# Shaping a minibinder against ribosomal protein eS24

The target was eS24, a small ribosomal subunit protein from an unclassified Candidatus Bathyarchaeota archaeon. The binder was an 81-residue helical miniprotein.

Target sequence: MEVKKSSEKDNPLLKRKEVSFFIDHPSAGTPQLFEVRTALASMYGVSDDRVYVLNLTTLTGTNRTVGEAEVYDQAETTRVVLPKHIQLRNVQGRGRGGEKEAAKD

Starting binder: DRREIEDFEENMILFASFIMKEIRKASKEEKKILKKLIEDYERENLEYLKELEKESPEYLKEIKKLKREFKNTMRELMRLL

Co-folded model of the target and the binder:
Amino acid sequence: MEVKKSSEKDNPLLKRKEVSFFIDHPSAGTPQLFEVRTALASMYGVSDDRVYVLNLTTLTGTNRTVGEAEVYDQAETTRVVLPKHIQLRNVQGRGRGGEKEAAKD
Amino acid sequence: DRREIEDFEENMILFASFIMKEIRKASKEEKKILKKLIEDYERENLEYLKELEKESPEYLKEIKKLKREFKNTMRELMRLL
Repeated sequence: MEVKKSSEKDNPLLKRKEVSFFIDHPSAGTPQLFEVRTALASMYGVSDDRVYVLNLTTLTGTNRTVGEAEVYDQAETTRVVLPKHIQLRNVQGRGRGGEKEAAKD
Repeated sequence: DRREIEDFEENMILFASFIMKEIRKASKEEKKILKKLIEDYERENLEYLKELEKESPEYLKEIKKLKREFKNTMRELMRLL
């Protein structure tokens, strides 16, 4: 899969990059969060523990998924500025966050 | 599930402590960034607590108390800005 940046903004106070991105997946299903996290980490040349995917949304009737992520200068900052469930979603994988937005139940 | 409630409380304390430290030294523009951070943090956590109420009805009273405490904490952080 190939992740493409839509926009990027530096946040020097929080020491992170705030990234909007999209993925076209014409012959594959919706990407899993850990796959996106790893691809973004590779794109920025950082370890996975510095990258946190905030949301992934597959556009209805398309093969395009859009999302937002944060790339941190230091992994330790995430323990303080991110809700715990977002931290766990990215570490433990396919948790409640991304799937909750897709599922009604 | 009690662990999720305890984790939430610990995370809230760390977040609030961080915000209070940053407010003390923040410029006017940095306070705008902190305001957005607090707003996003509150929105995400309230959505999470709503789902937690659904999944853990046996802890409903405790989760509702936590939600009230959380909202009060967010209000106080906003007041300090």

The target's site joined the loop leucines L13 and L14 to a stretch running from V80 to I86. The binder's first helix presented N11, F15 and F18, and its second presented E30, I33, L34, L37, Y41, E44, N45 and Y48.

All structures and effects on binding were computed, not measured. Each mutant was made from the running best and compared with it, and every replacement was in the binder.

## 1. E4T

Variant E4T gave a predicted loss of affinity. Neither side chain at this first-helix position touched the target consistently. Binder E44 lost its contact with target I86, but the contacts did not explain that distant effect.

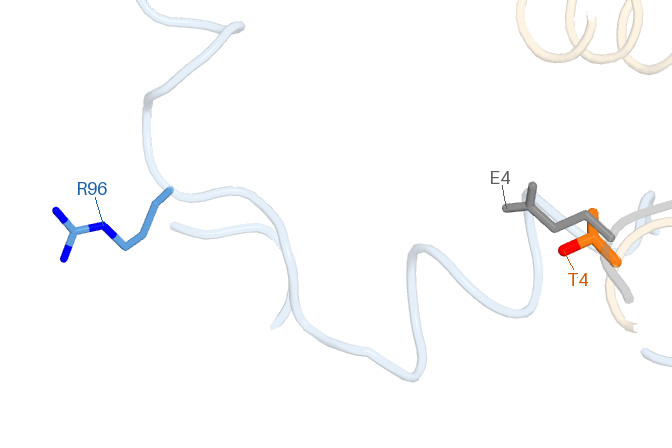
E4T near target R96, with the old side chain gray, the new one orange and target residues blue. Here and below, any dashes link polar atoms that lie close in one sampled model; the description keeps to bonds found in a majority of the models.

## 2. Y48H

In the Y48H variant, the modelled interaction with the target was strengthened. Both rings lay against target H85, so the smaller imidazole may simply have fitted this edge of the site better. This mutant became the running best.

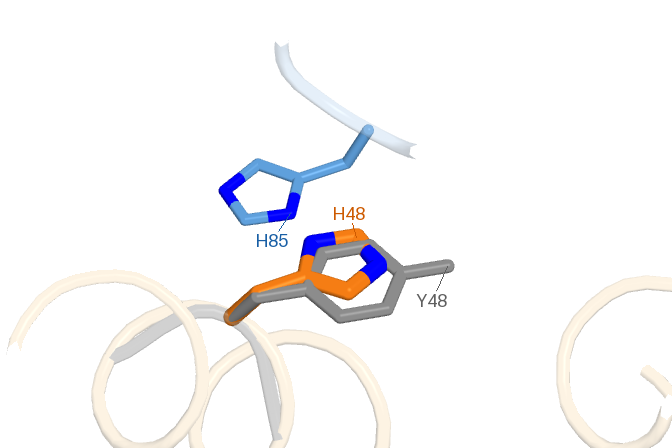
Y48H beside target H85, with the old binder laid onto the new pose.

## 3. F15L+H48Y+E58F

F15L+H48Y+E58F rendered the binder far less sticky toward the target in the prediction. No reliable pose emerged. Binder F15 had covered target V81, H48 had met target H85, and E58 lay in a loop without lasting contacts. Shrinking F15 could have loosened the hydrophobic center, but no replacement could be blamed individually.

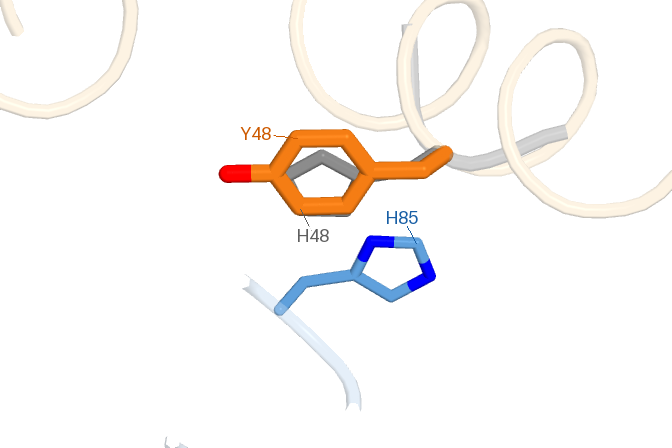
H48Y beside target H85, with the variant laid onto the earlier design's pose.

## 4. D1Y

Consider D1Y, which was predicted to hurt binding badly. Neither terminal residue held the target steadily. A hydrogen bond that the running best made from binder N11 to the backbone of target K84 disappeared, though the link to position 1 was unclear.

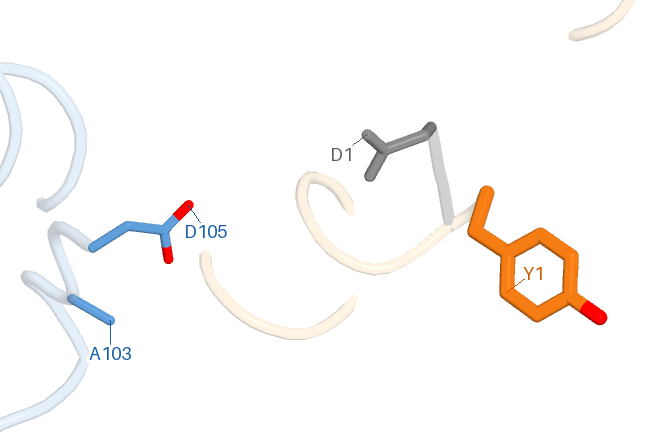
D1Y near target A103 and D105.

## 5. L37I

According to the prediction, L37I made the binder far worse at holding the target. Leucine had bridged target L14 and V81, whereas isoleucine reached only L14. Binder I33 also lost target L14, Y41 lost target L82, and N11 lost its bond to the target's K84 backbone. Branching closer to the main chain probably spoiled a close fit.

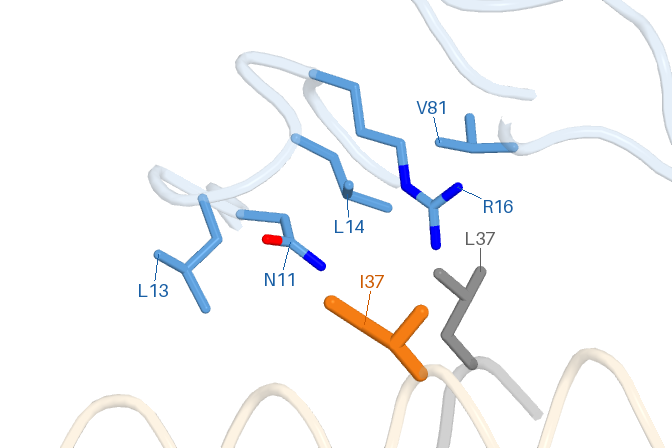
L37I among target N11, L13, L14, R16 and V81.

## 6. E30W

The E30W variant was predicted to lose much affinity. Tryptophan rested on target L13 as glutamate had, but binder I33 parted from target L14, and binder N11 again lost its bond to target K84. The bulky indole may have nudged the binder out of place.

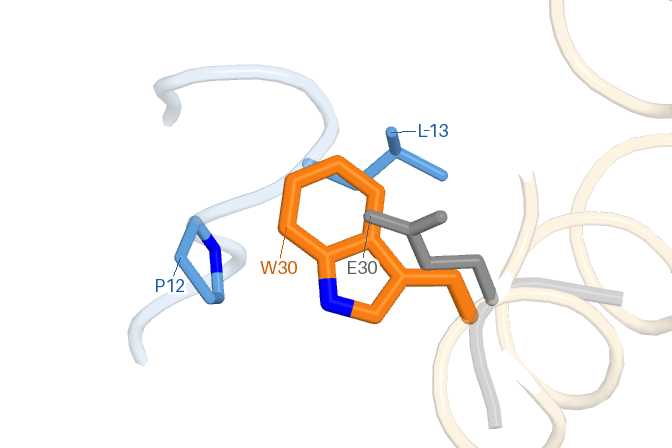
E30W beside target P12 and L13.

## 7. D7W+F18R+N45E

Variant D7W+F18R+N45E gave a large predicted loss of affinity. The complex could not be placed with confidence. Binder D7 had touched target K84, N45 had touched target P83, and F18 had nestled among target L14, V80 and V81. Burying a charge in that greasy patch was a plausible cause, though not tested alone.

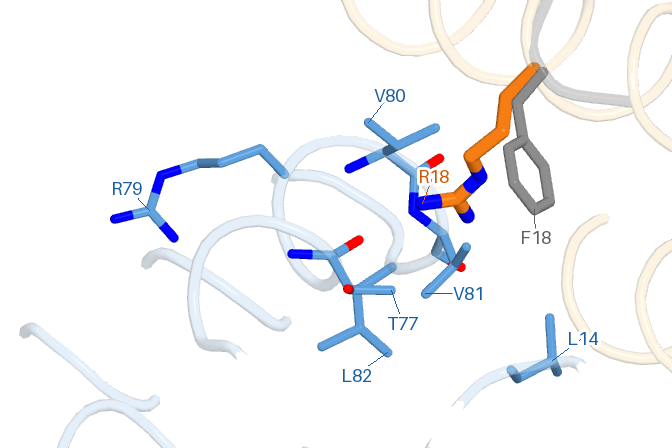
F18R near target L14, T77 and R79 through L82, with the variant laid onto the earlier design's pose.

## 8. F18Y

In the F18Y variant, the computed interaction was weakened. The ring still met target L14, V80 and V81. Its added hydroxyl probably suited those nonpolar neighbors poorly, since burying a polar group costs it its hydrogen bonds to water.

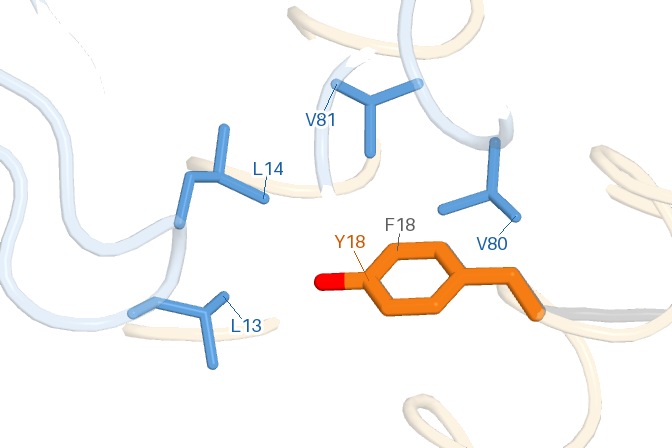
F18Y among target L13, L14, V80 and V81.

## 9. L34H

L34H left the modelled binder less sticky toward the target. Both residues touched target L13 from the second helix, but a polar imidazole was probably a poorer partner for that leucine.

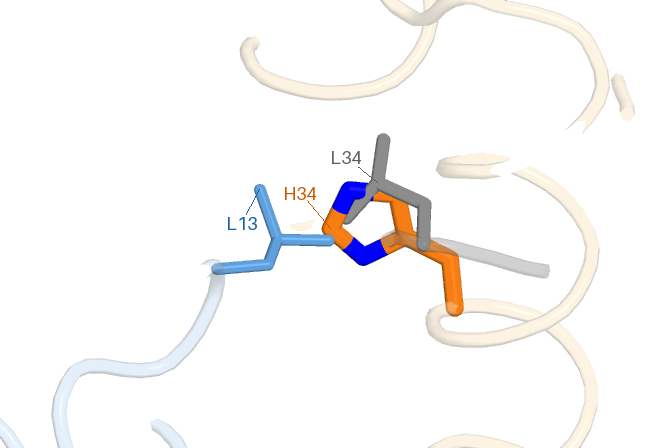
L34H beside target L13.

## 10. E30D+I33V+E44S

Take E30D+I33V+E44S, which was predicted to help binding. All three side chains became smaller. D30 stayed on target L13, and V33 kept target L13 and L14. Where E44 had leaned on target I86, S44 hydrogen-bonded to target H85. That bond may have contributed, although the replacements were never separated. All three were carried forward in the new running best.

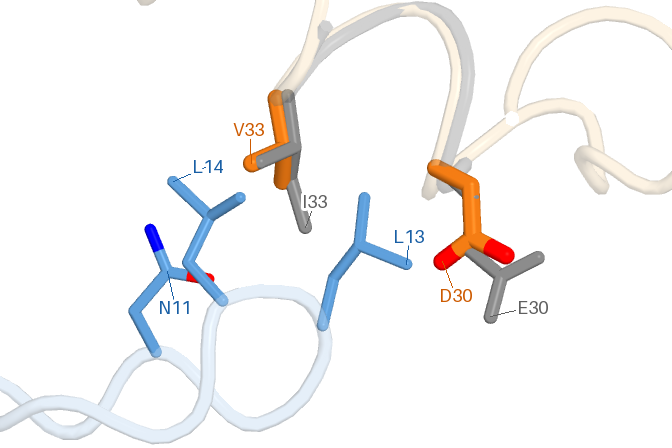
I33V and E30D near target N11, L13 and L14.

## 11. E9Y+L14M+K65E

According to the prediction, E9Y+L14M+K65E made the binder worse at holding the target. The binder's own L14 had only grazed target R79 and V80, and methionine settled against R79. Positions 9 and 65 had no lasting contacts before or after, so the loss had no evident cause at the interface.

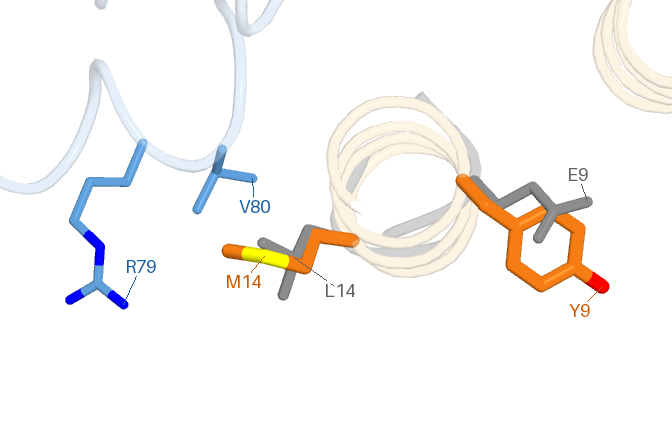
L14M and E9Y, with target R79 and V80.

## 12. E22M+L34I+N45A

The E22M+L34I+N45A variant lost much of its predicted affinity. Binder E22 had brushed target L13, and methionine engaged both L13 and L14. However, I34 nearly let go of target L13, and A45 gave up target P83 for a faint touch on H85. Those losses may have outweighed the added hydrophobic contact.

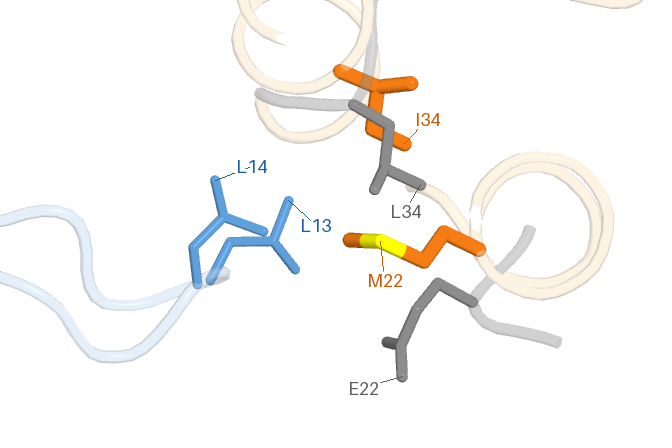
E22M and L34I beside target L13 and L14.

## 13. D7G+L14M+H48Y

Variant D7G+L14M+H48Y left predicted affinity about level. Position 7 only skimmed target K84 either way, M14 pressed more fully on target R79 and V80, and Y48 kept target H85. A gain from methionine might have offset the return to tyrosine, but neither was isolated here. The running best stood.

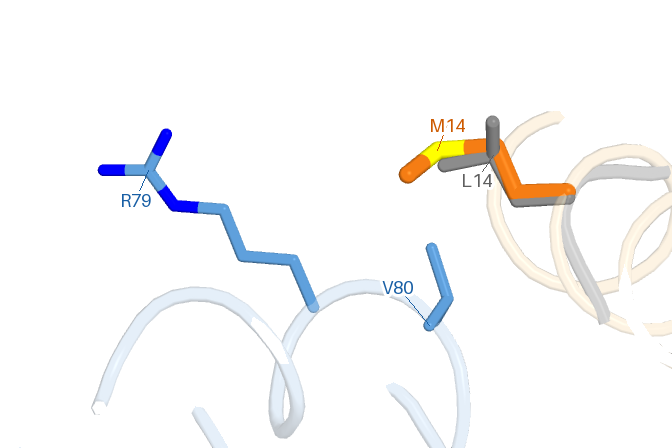
L14M beside target R79 and V80.

## 14. L14F+L37Y+Y41L

In the L14F+L37Y+Y41L variant, the modelled interaction was greatly weakened. No trustworthy pose remained. Binder L14 had sat lightly by target R79 and V80, L37 had spanned target L14 and V81, and Y41 had covered target L82 and P83. Crowding at position 37 and losing the ring at 41 were both plausible causes.

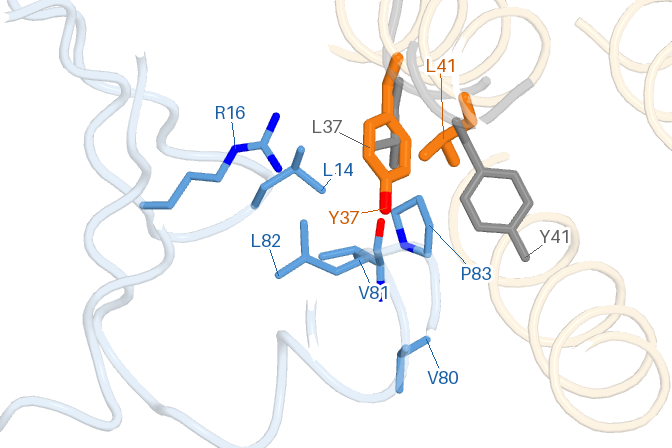
L37Y and Y41L near target L14, R16 and V80 through P83, with the variant laid onto the earlier design's pose.

## 15. F15L+E22M+L37F

F15L+E22M+L37F rendered the binder far less sticky in the prediction. M22 leaned more firmly on target L13, and F37 kept target L14 and V81, but L15 only grazed target V80 and V81. Binder N11, V33 and Y41 lost target P83, L14 and L82, respectively. Redistributing bulk around V81 probably unseated the helices.

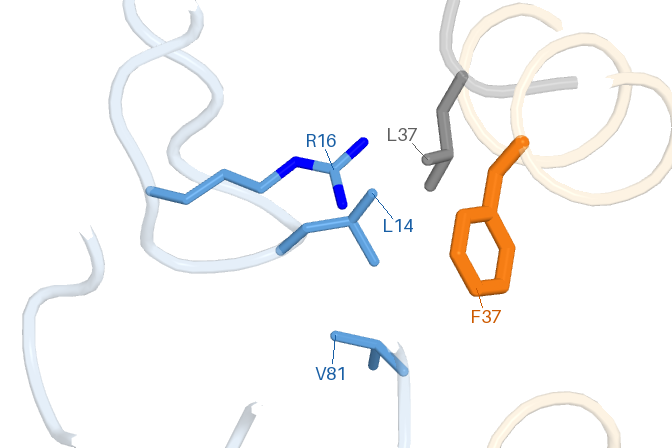
L37F among target L14, R16 and V81.

## 16. K28A+D30E+H48Y

Now consider K28A+D30E+H48Y, which was predicted to hurt binding. Position 28 stayed clear of the target, while E30 and Y48 kept target L13 and H85. The backbone of binder S44 even gained a hydrogen bond to H85. Undoing two earlier replacements may have mattered, but the contacts did not show how.

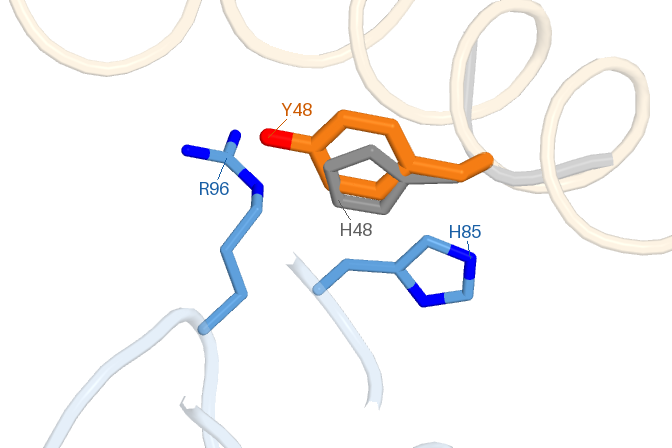
H48Y near target H85 and R96, with the old binder laid onto the new pose.

## 17. D1S

According to the prediction, D1S made the binder about equally good at holding the target. Neither residue made a lasting contact, and the running best stood. Losing the terminal charge thus seemed an unlikely explanation for D1Y, although that mutant had a different parent.

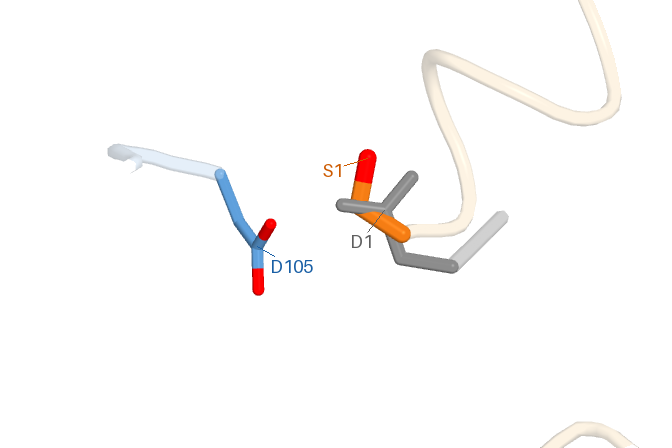
D1S near target D105.

## 18. D30V+L34Y+H48Y

The D30V+L34Y+H48Y variant lost predicted affinity. V30 and Y34 both remained on target L13, and Y48 on target H85, to which the backbone of binder S44 again gained a hydrogen bond. Tyrosine may have fitted L13 less neatly than leucine, but the contacts singled out no cause.

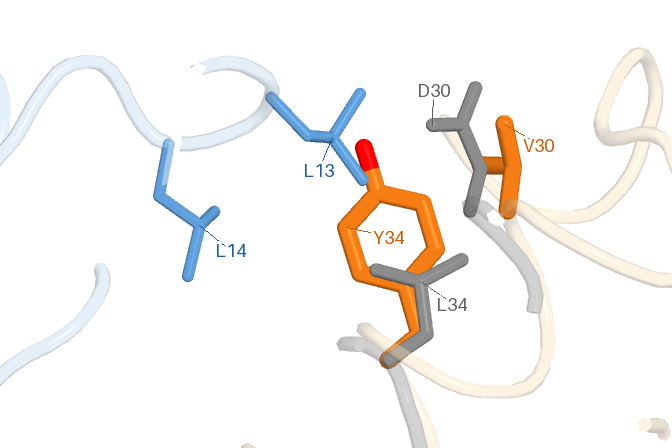
L34Y and D30V beside target L13 and L14.

## What the target wanted

The overall best was mutant 10, carrying E30D+I33V+E44S+Y48H, and it was predicted to bind far better than the start, with a confidently modelled interface.

Final binder: DRREIEDFEENMILFASFIMKEIRKASKEDKKVLKKLIEDYERSNLEHLKELEKESPEYLKEIKKLKREFKNTMRELMRLL

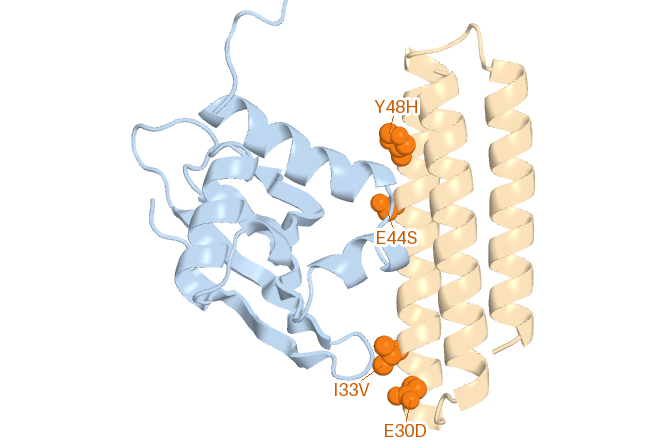
The whole final complex, with the target pale blue, the binder pale orange and side chains differing from the start as orange spheres.

The predictions favored a closely fitted hydrophobic center over target L13, L14, V80 and V81. Single replacements supported phenylalanine at binder position 18 and leucine at 34 and 37. Binder F15, on target V81, and Y41, on target L82 and P83, also looked worth keeping, though they were changed only in combinations. Binder N11, never replaced, hydrogen-bonded to the target's L82 backbone, and N45 rested on target P83.

At the edges, the predictions favored compact side chains: H48 and the hydrogen-bonding S44 at target H85, and D30 and V33 by target L13. Only H48 earned its credit alone. They disfavored polar groups at binder positions 18 and 34, a beta-branched isoleucine at 37, and large aromatics at 30 and the N-terminus. Extra contacts alone did not guarantee better predicted binding.